# Fitting a minibinder to NADH-quinone oxidoreductase subunit C

Let's begin with the surface our binder covers. It takes in the target's extended N-terminus, the helix that follows, and a neighboring pair of strands, with nonpolar side chains lying among charged ones. The target is NADH-quinone oxidoreductase subunit C from Candidatus Micrarchaeota, and the binder is a helical protein of 94 residues.

Here is the target sequence: MEAPAKPEVIRDMAEKLKDTHRLMAISGIDEGGSITLCYHFWSISSNEIMNLRVKLGKSNIRTISDIIPNALYYEREIHDLLGVEFGGAKLHPLLVPKGYKKYPLRKALEGKKLSP

And here is the starting design: SKAKEAKKKAMKKVEEILEIMRKNGASELMLDIIRHLAKLILASAKDEEDAEAFKEFMKALKAEANKLLAANGMAPYEDDDDDYYYFYLYASKN

Computed backbone of the complex, before any changes:
């Protein structure tokens, strides 16, 4: 099943699913004015798929990596590719050159499109 | 309140569809998850955008039920979307 969900319910859904489902992926698409995430959950016992489609009004959402640890890898990918901020996740910039105190790639993605 | 009554009607509709799905082979695990999601959407509903989100959820739920009905050689069930338009009225007026 593919179902819509609001960003504010994603953590409760992760708590509900964590013991019965595996998080297989988080995908994202830029729909021309907003980003939509899809959380792909798979139940091994019932061989059933629950896809949660989450439209972001602002490009942010709470992390679920403290509930489902492997979510962090998918959240990191989405952050790096689409600029989505995952609240409560600590994304350390391992590729930032030595001596940087900022996250220039993240700031460049968000702030390089600086308004006139 | 009319918003509270609209949410009760919406949840009653969800339970009717879940029962169709159960009778047509949906796992109890899947039904429990869908029920939980429905309750979360309704509990977090504050405005017209939230009512639209629930409408989209109901369309997805009906589509899933109709897949199960078709797989069992059954006619699709009646599609009635009007009951949740009253969701606008749950918004806090205070």
């Amino acid at each position: 099943m593919e179902a819509p969900a609001k960003p504010e319910v994603i953590r409760d859904m992760a708590e509900k699913l964590k013991d019965t489902h595996r998080l297989m992926a988080i995908s994202g698409i830029d729909e021309g004015g907003s980003i939509t995430l899809c959380y792909h959950f798979w139940s091994i016992s019932s061989n059933e798929i629950m896809n949660l489609r989450v439209k972001l009004g602002k490009s942010n959402i709470r992390t679920i990596s403290d509930i489902i640890p492997n979510a962090l890898y998918y959240e990191r990918e989405i952050h790096d590719l689409l600029g989505v901020e995952f609240g409560g996740a600590k994304l350390h910039p391992l590729l930032v050159p030595k001596g940087y105190k900022k996250y220039p790639l993240r700031k460049a993605l968000e702030g390089k499109k600086l308004s006139p | 309140s009319k918003a509270k009554e609209a949410k009760k009607k919406a949840m009653k509709k969800v339970e009717e569809i879940l029962e169709i799905m159960r009778k047509n082979g949906a796992s109890e695990l899947m039904l429990d998850i869908i029920r939980h999601l429905a309750k979360l959407i309704l509990a977090s509903a504050k405005d017209e955008e939230d009512a639209e989100a629930f409408k989209e959820f109901m369309k997805a739920l009906k589509a899933e039920a109709n897949k199960l009905l078709a797989a069992n050689g059954m006619a699709p069930y009646e599609d009635d979307d009007d009951d949740y338009y009253y969701f606008y009225l749950y918004a806090s007026k205070n």

Every structure and outcome here is a computer prediction, not a measurement. Each step mutates the current lead, our best binder so far, and is compared with it.

## 1. Ser27→Lys/Asp50→Tyr

Ser27, in a binder loop, hydrogen bonds to target Glu48. Asp50, on the binder's third helix, forms a salt bridge with target Lys6 but sits near the like-charged Glu8.

The variant scores below the starting design, which remains the lead. Lys27 only rests against Glu48, while Tyr50 contacts Lys6 and hydrogen bonds to Glu8. Binder Glu49 takes over the bridge to Lys6, and binder His36 loses its hydrogen bond to target Asp12. The new polar contacts may not repay the lost ones.

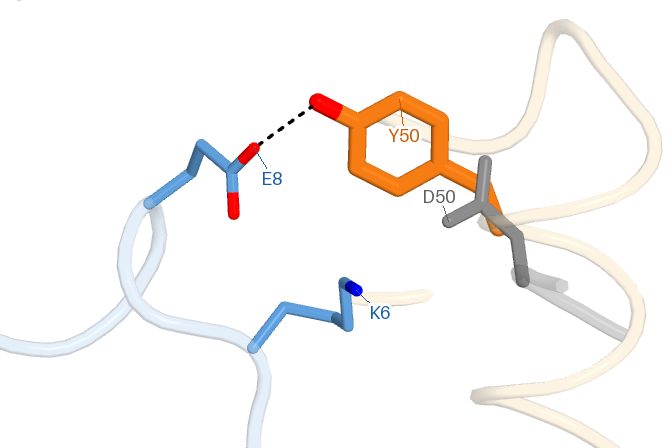
Asp50→Tyr beside target Lys6 and Glu8, with the old side chain gray, the new one orange and target residues blue. The close-ups each come from a single predicted structure, whose polar contacts are dashed; the discussion ignores those that don't recur across predictions.

## 2. Ile33→Phe/Leu37→Gly

Both positions are on the binder's second helix. Ile33 lies against target Leu17 and Met50, and Leu37 against target Met13.

This pair scores far below the lead, with no reliable placement on the target. A ring may crowd position 33, while glycine removes a nonpolar contact and tends to destabilize helices.

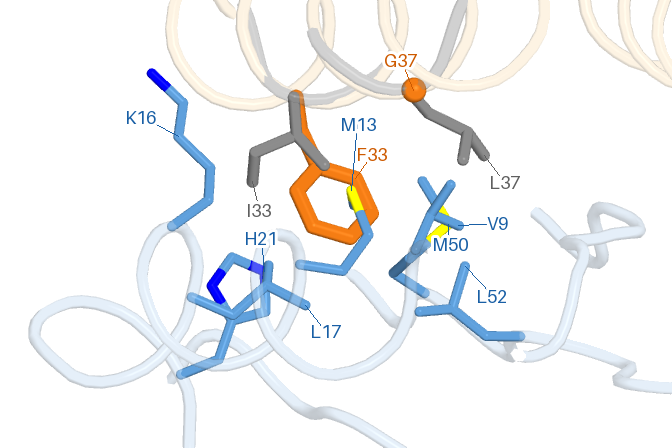
Ile33→Phe/Leu37→Gly laid onto the earlier pose, near target Met13, Leu17 and Met50.

## 3. Glu5→Lys/Met30→Arg/Ile33→Val

Glu5, on the first helix, has no lasting target contact. Met30, on the second, leans on target Glu48, and Ile33 meets target Leu17 and Met50.

The result scores above the lead and replaces it. Lys5 stays out of the interface, Arg30 lies along Glu48, and Val33 keeps Leu17. Elsewhere, binder Leu37 reaches target Leu52, Ala53 meets target Pro4, and Ser44 gains a backbone hydrogen bond with target Lys6. A positive charge plausibly suits Glu48, and valine may let the helix settle, but we cannot divide the credit.

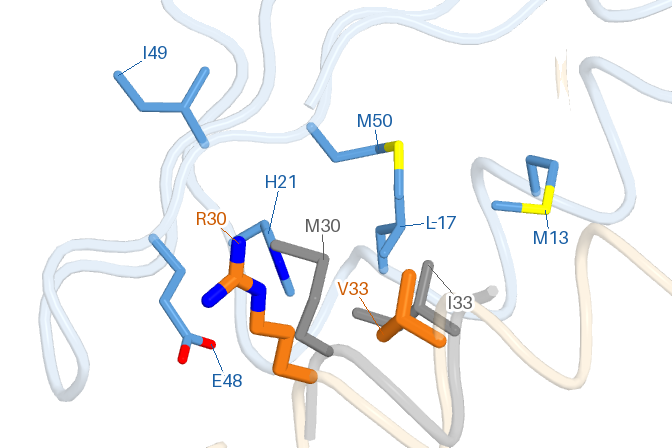
Ile33→Val and Met30→Arg near target Leu17, Glu48 and Met50.

## 4. Arg30→Ile/Leu40→Ile

Arg30 contacts target Glu48. Leu40, further along the second helix, sits against target Val9, Asp12 and Met13.

Here the design scores far below the lead. Ile40 keeps the same neighbors and Ile30 adds target Met50, yet the contacts just gained at binder positions 37, 44 and 53 vanish, and others appear. Side chains that branch close to the backbone may shift how the helix sits.

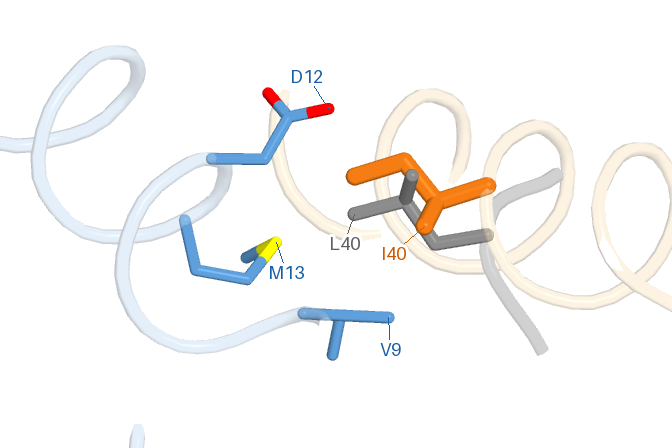
Leu40→Ile among target Val9, Asp12 and Met13.

## 5. Arg30→Leu/Leu40→Phe

We revisit the same positions: Arg30 at target Glu48, and Leu40 at target Val9, Asp12 and Met13.

Scoring far below the lead, the variant finds no dependable binding position. Leucine offers Glu48 no complementary charge, and phenylalanine may be too large for its site.

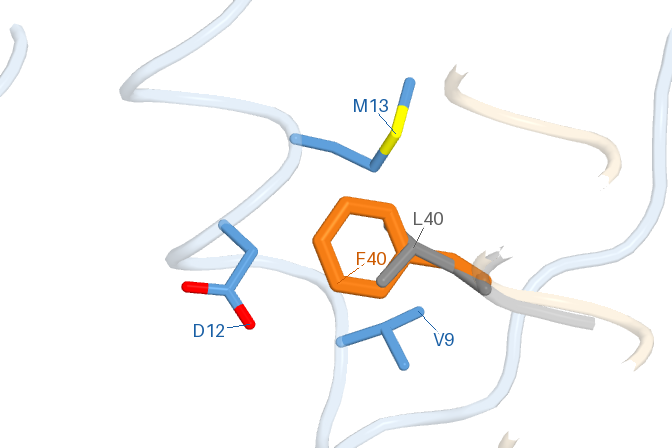
Leu40→Phe with target Val9, Asp12 and Met13.

## 6. Arg30→Leu/Asp32→Ala

Alongside Arg30 and its contact with target Glu48, we change Asp32, which makes a salt bridge from the second helix to target Lys16.

This too scores far below the lead, and its placement is uncertain. Both mutations remove a charge facing an opposite one, a plausible cause.

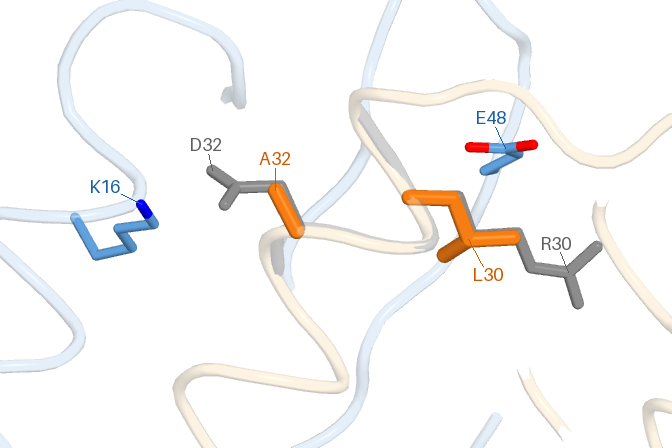
Arg30→Leu/Asp32→Ala laid onto the earlier pose, beside target Lys16 and Glu48.

## 7. Ser27→Asn/Ala53→Lys

In this lead, Ser27 only grazes target Ser46 and Glu48. Ala53, on the third helix, touches target Pro4.

The pair scores far below the lead, without a trustworthy docked structure. Lysine at 53 would bring a positive charge near target Lys6, which may repel it, though Asn27 could also contribute.

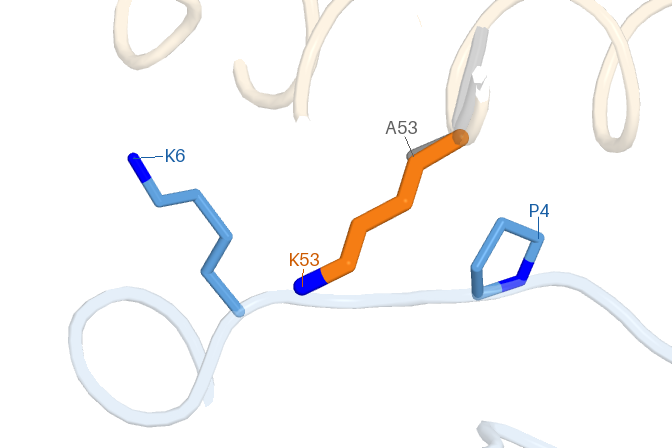
Ala53→Lys laid onto the earlier pose, near target Pro4 and Lys6.

## 8. Leu29→Ala/Asp50→Ser

Leu29, early in the second helix, covers target Thr20 and His21. Asp50 pairs with target Lys6.

Together the mutations score far below the lead. Ala29 no longer reaches the target consistently, Ser50 offers Lys6 only a hydrogen bond, and binder Ser44 loses its backbone bond to that lysine. The grip probably loosens at both ends of the interface.

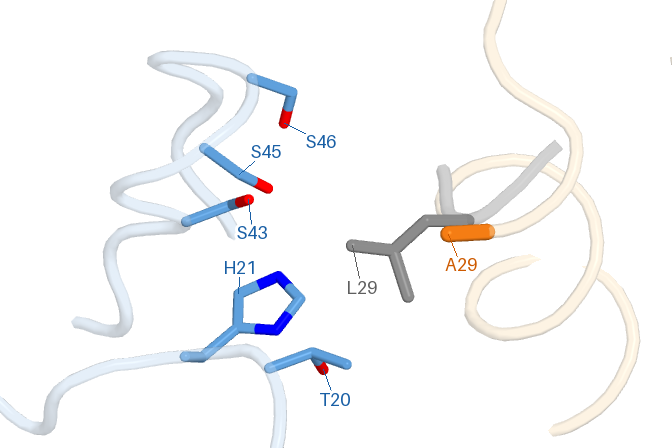
Leu29→Ala near target Thr20 and His21.

## 9. Asp32→Glu/Ile41→Lys

Asp32 bridges to target Lys16, while Ile41, on the second helix, just brushes target Pro4.

The variant scores far below the lead, and how it would dock is unclear. Glutamate keeps the charge, so I suspect the lysine, which puts a charge in a nonpolar position. The longer reach of Glu32 could matter too.

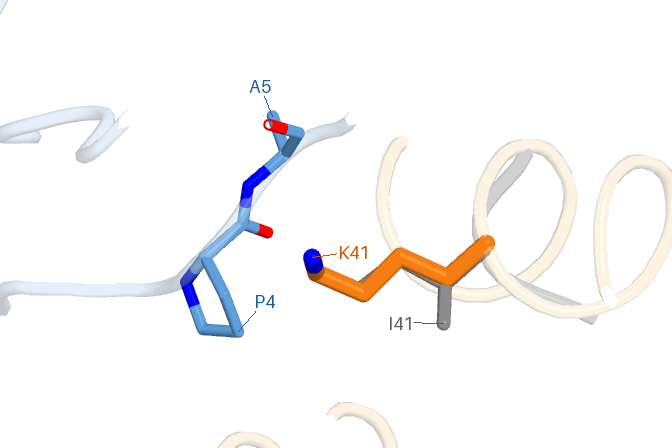
Ile41→Lys laid onto the earlier pose, by target Pro4 and Ala5.

## 10. Leu29→Ala/Phe57→Val/Glu64→Gln

Leu29 touches target Thr20 and His21. On the third helix, Phe57 contacts target Met1 and Pro4, and Glu64 contacts Met1.

This combination scores far below the lead. Ala29 retains only Thr20 and Val57 only Pro4, while Gln64 stays on Met1. The smaller side chains likely bury too little surface.

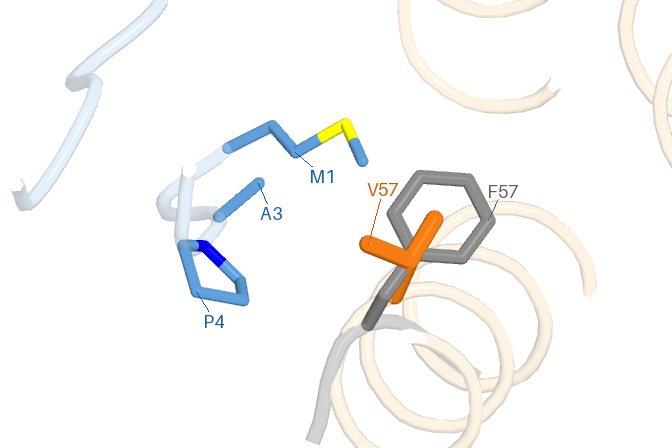
Phe57→Val beside target Met1, Ala3 and Pro4.

## 11. Glu15→Asp/Ser44→Thr

Glu15, on the first helix, makes no consistent target contact. Ser44, late in the second, has its backbone hydrogen bond with target Lys6.

The design scores above the lead, and we carry both mutations forward. Thr44 keeps that bond and adds contact with target Glu8, although binder Phe57 slips off Pro4. Threonine's extra methyl group may improve the fit, but Asp15, still away from the target, could act indirectly.

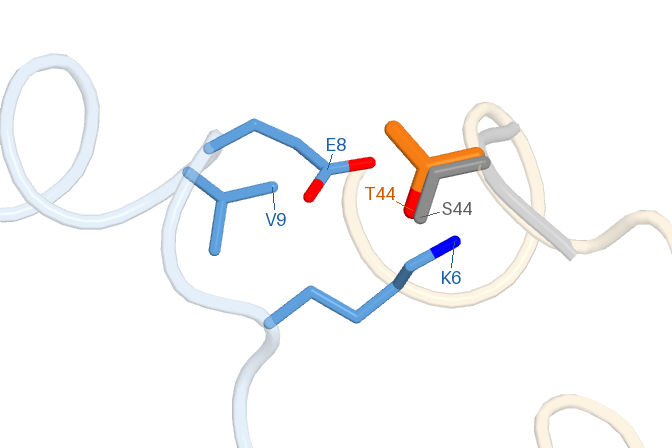
Ser44→Thr among target Lys6, Glu8 and Val9.

## 12. Ser27→Val/His36→Asn/Leu40→Phe

Ser27 skims target Ser46. His36, midway along the second helix, hydrogen bonds to target Asp12 and rests on Lys16. Leu40 meets target Val9, Asp12 and Met13.

The trio scores far below the lead, with no convincing placement. Phe40 has now appeared twice with this result, which suggests crowding, though it is never tested alone.

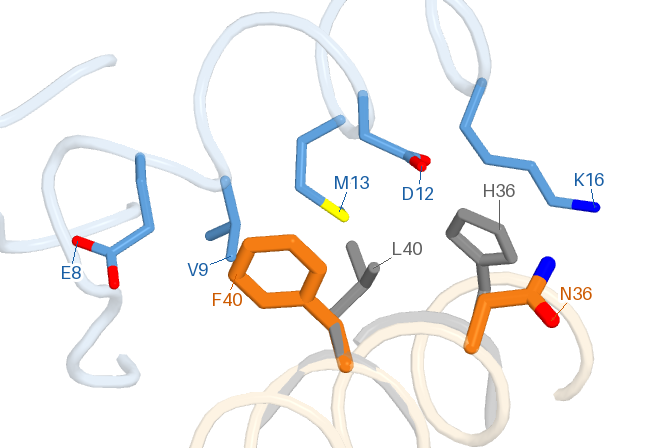
Leu40→Phe and His36→Asn laid onto the earlier pose, near target Val9, Asp12, Met13 and Lys16.

## 13. Ile41→Leu/Ala53→Leu

Both residues face target Pro4, Ile41 only faintly and Ala53 more closely.

This version scores above the lead and takes its place. Leu41 reaches target Lys6, and Leu53 spans Pro4, Ala5 and Lys6. Binder Thr44 adds a hydrogen bond to Lys6, Lys46 bridges to target Glu8, and Ser27 hydrogen bonds to target Glu48. In exchange, Leu37 leaves target Met50 and Leu52, and Glu56 loses a bridge to target Arg53. The leucines probably fill space around the proline and the lysine's nonpolar stem.

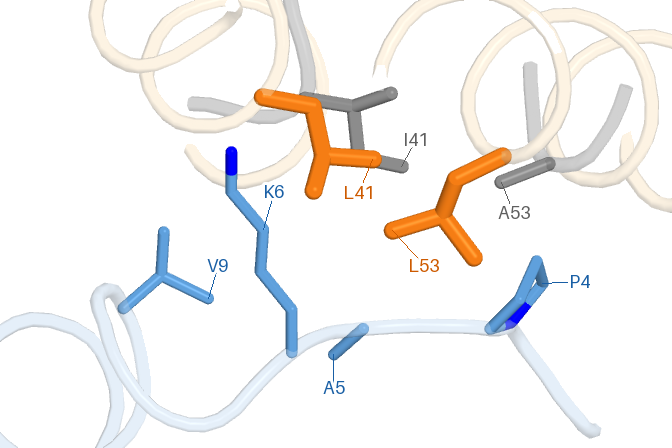
Ala53→Leu and Ile41→Leu around target Pro4, Ala5 and Lys6.

## 14. Arg30→Lys/Val33→Thr/His36→Phe

By now Arg30 forms a salt bridge with target Glu48, and Val33 touches target Leu17 and Met50. His36 still meets target Asp12 and Lys16.

The variant scores about level with the lead, which stays. Lys30 hardly reaches Glu48, and Thr33 keeps valine's neighbors. Phe36 gives up the hydrogen bond but lies across Asp12, Met13 and Lys16. Broader packing may offset the lost polar contacts.

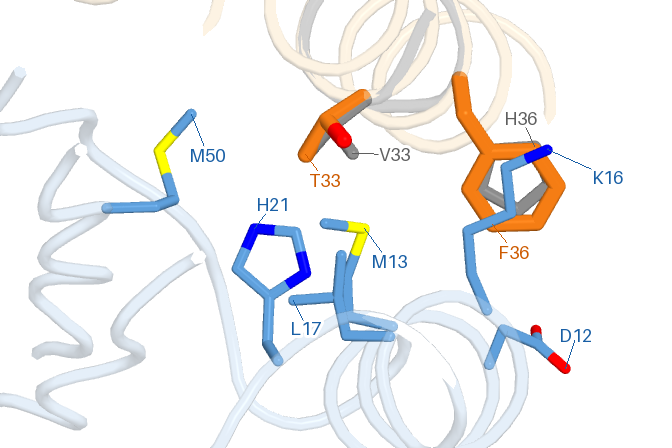
Val33→Thr and His36→Phe near target Asp12, Met13, Lys16, Leu17 and Met50.

## 15. Ile34→Val/His36→Leu/Thr44→Asp

Along the second helix, Ile34 touches target Met1, His36 engages target Asp12 and Lys16, and Thr44 hydrogen bonds to target Lys6.

These changes score far below the lead. Val34 keeps Met1, and Leu36 contacts Met13 and Lys16 but not Asp12. Asp44 scarcely meets Lys6, despite its opposite charge. Binder Leu41 loses Lys6, Leu40 loses Asp12, and Lys46 loses Glu8, although Glu56 regains target Arg53. Repulsion from Glu8 may push the aspartate away and disturb this corner.

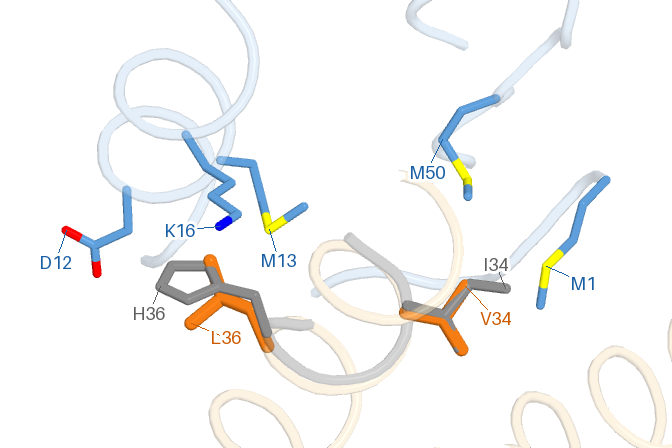
His36→Leu and Ile34→Val with target Met1, Asp12, Met13 and Lys16.

## 16. Lys7→Met/Leu53→Tyr

Lys7, on the first helix, has no persistent target contact. Leu53 covers target Pro4, Ala5 and Lys6.

The pair scores below the lead. Met7 stays clear of the target. Tyr53 hydrogen bonds to the backbone of target Lys55 but abandons Pro4, and binder Leu41 loses Lys6. The ring seems to fit less snugly than leucine.

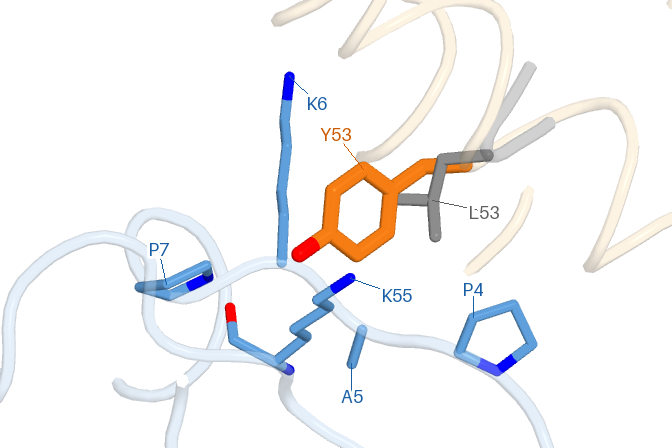
Leu53→Tyr near target Pro4, Ala5, Lys6 and Lys55.

## 17. Asp32→Tyr/Ala60→Leu/Glu64→Met

Asp32 pairs with target Lys16. On the third helix, Ala60 lightly touches target Met1, Glu2 and Pro4, and Glu64 lies against Met1.

The design scores far below the lead and cannot be placed with confidence. Tyrosine cannot make the salt bridge, and leucine may crowd the target's N-terminus.

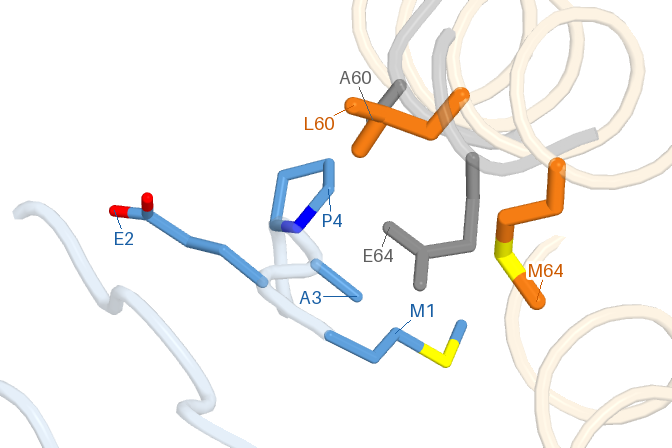
Ala60→Leu and Glu64→Met beside target residues Met1 through Pro4.

## The resulting design

The best design comes from step 13 and carries Glu5→Lys/Glu15→Asp/Met30→Arg/Ile33→Val/Ile41→Leu/Ser44→Thr/Ala53→Leu. It scores far above the start, with a confidently predicted interface.

Its sequence is: SKAKKAKKKAMKKVDEILEIMRKNGASELRLDVIRHLAKLLLATAKDEEDAELFKEFMKALKAEANKLLAANGMAPYEDDDDDYYYFYLYASKN

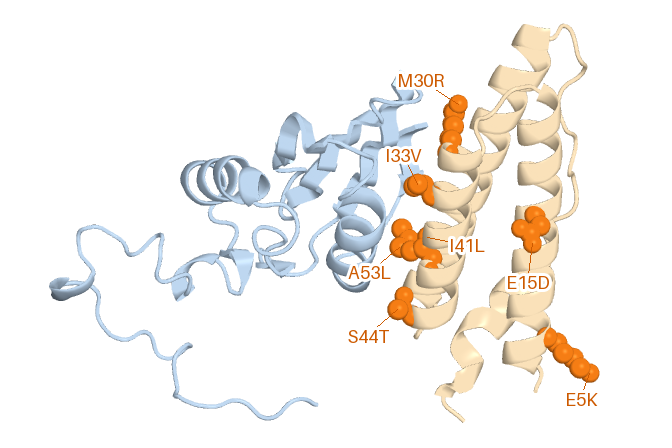
The whole final complex, with the target pale blue, the binder pale orange and side chains that differ from the start as orange spheres.

## What this target wants

Because mutations always come in groups, take each preference as an inference. Along the binder's second helix, the predictions favor moderately sized nonpolar side chains: Leu29 on target Thr20 and His21, Val33 on Leu17 and Met50, Leu37 on Met13, and Leu40 on Val9, Asp12 and Met13. Binder Ile34, Phe57 and Leu61 cover the target's Met1 and Pro4.

Around target Lys6, they favor leucines at binder positions 41 and 53, a neutral hydrogen bonder such as Thr44, and Asp50 for the salt bridge. Elsewhere they favor complementary charges, with binder Asp32 facing target Lys16, Lys46 facing Glu8, and Arg30 facing Glu48. Position 36 appears to accept either ring tried, histidine or phenylalanine.

The predictions argue against shrinking binder positions 29, 37 or 57, putting aromatic rings at 33, 40 or 53, and placing leucine or isoleucine at 30. They also disfavor lysine at 41 or 53, aspartate at 44, and giving up the acids at 32 and 50.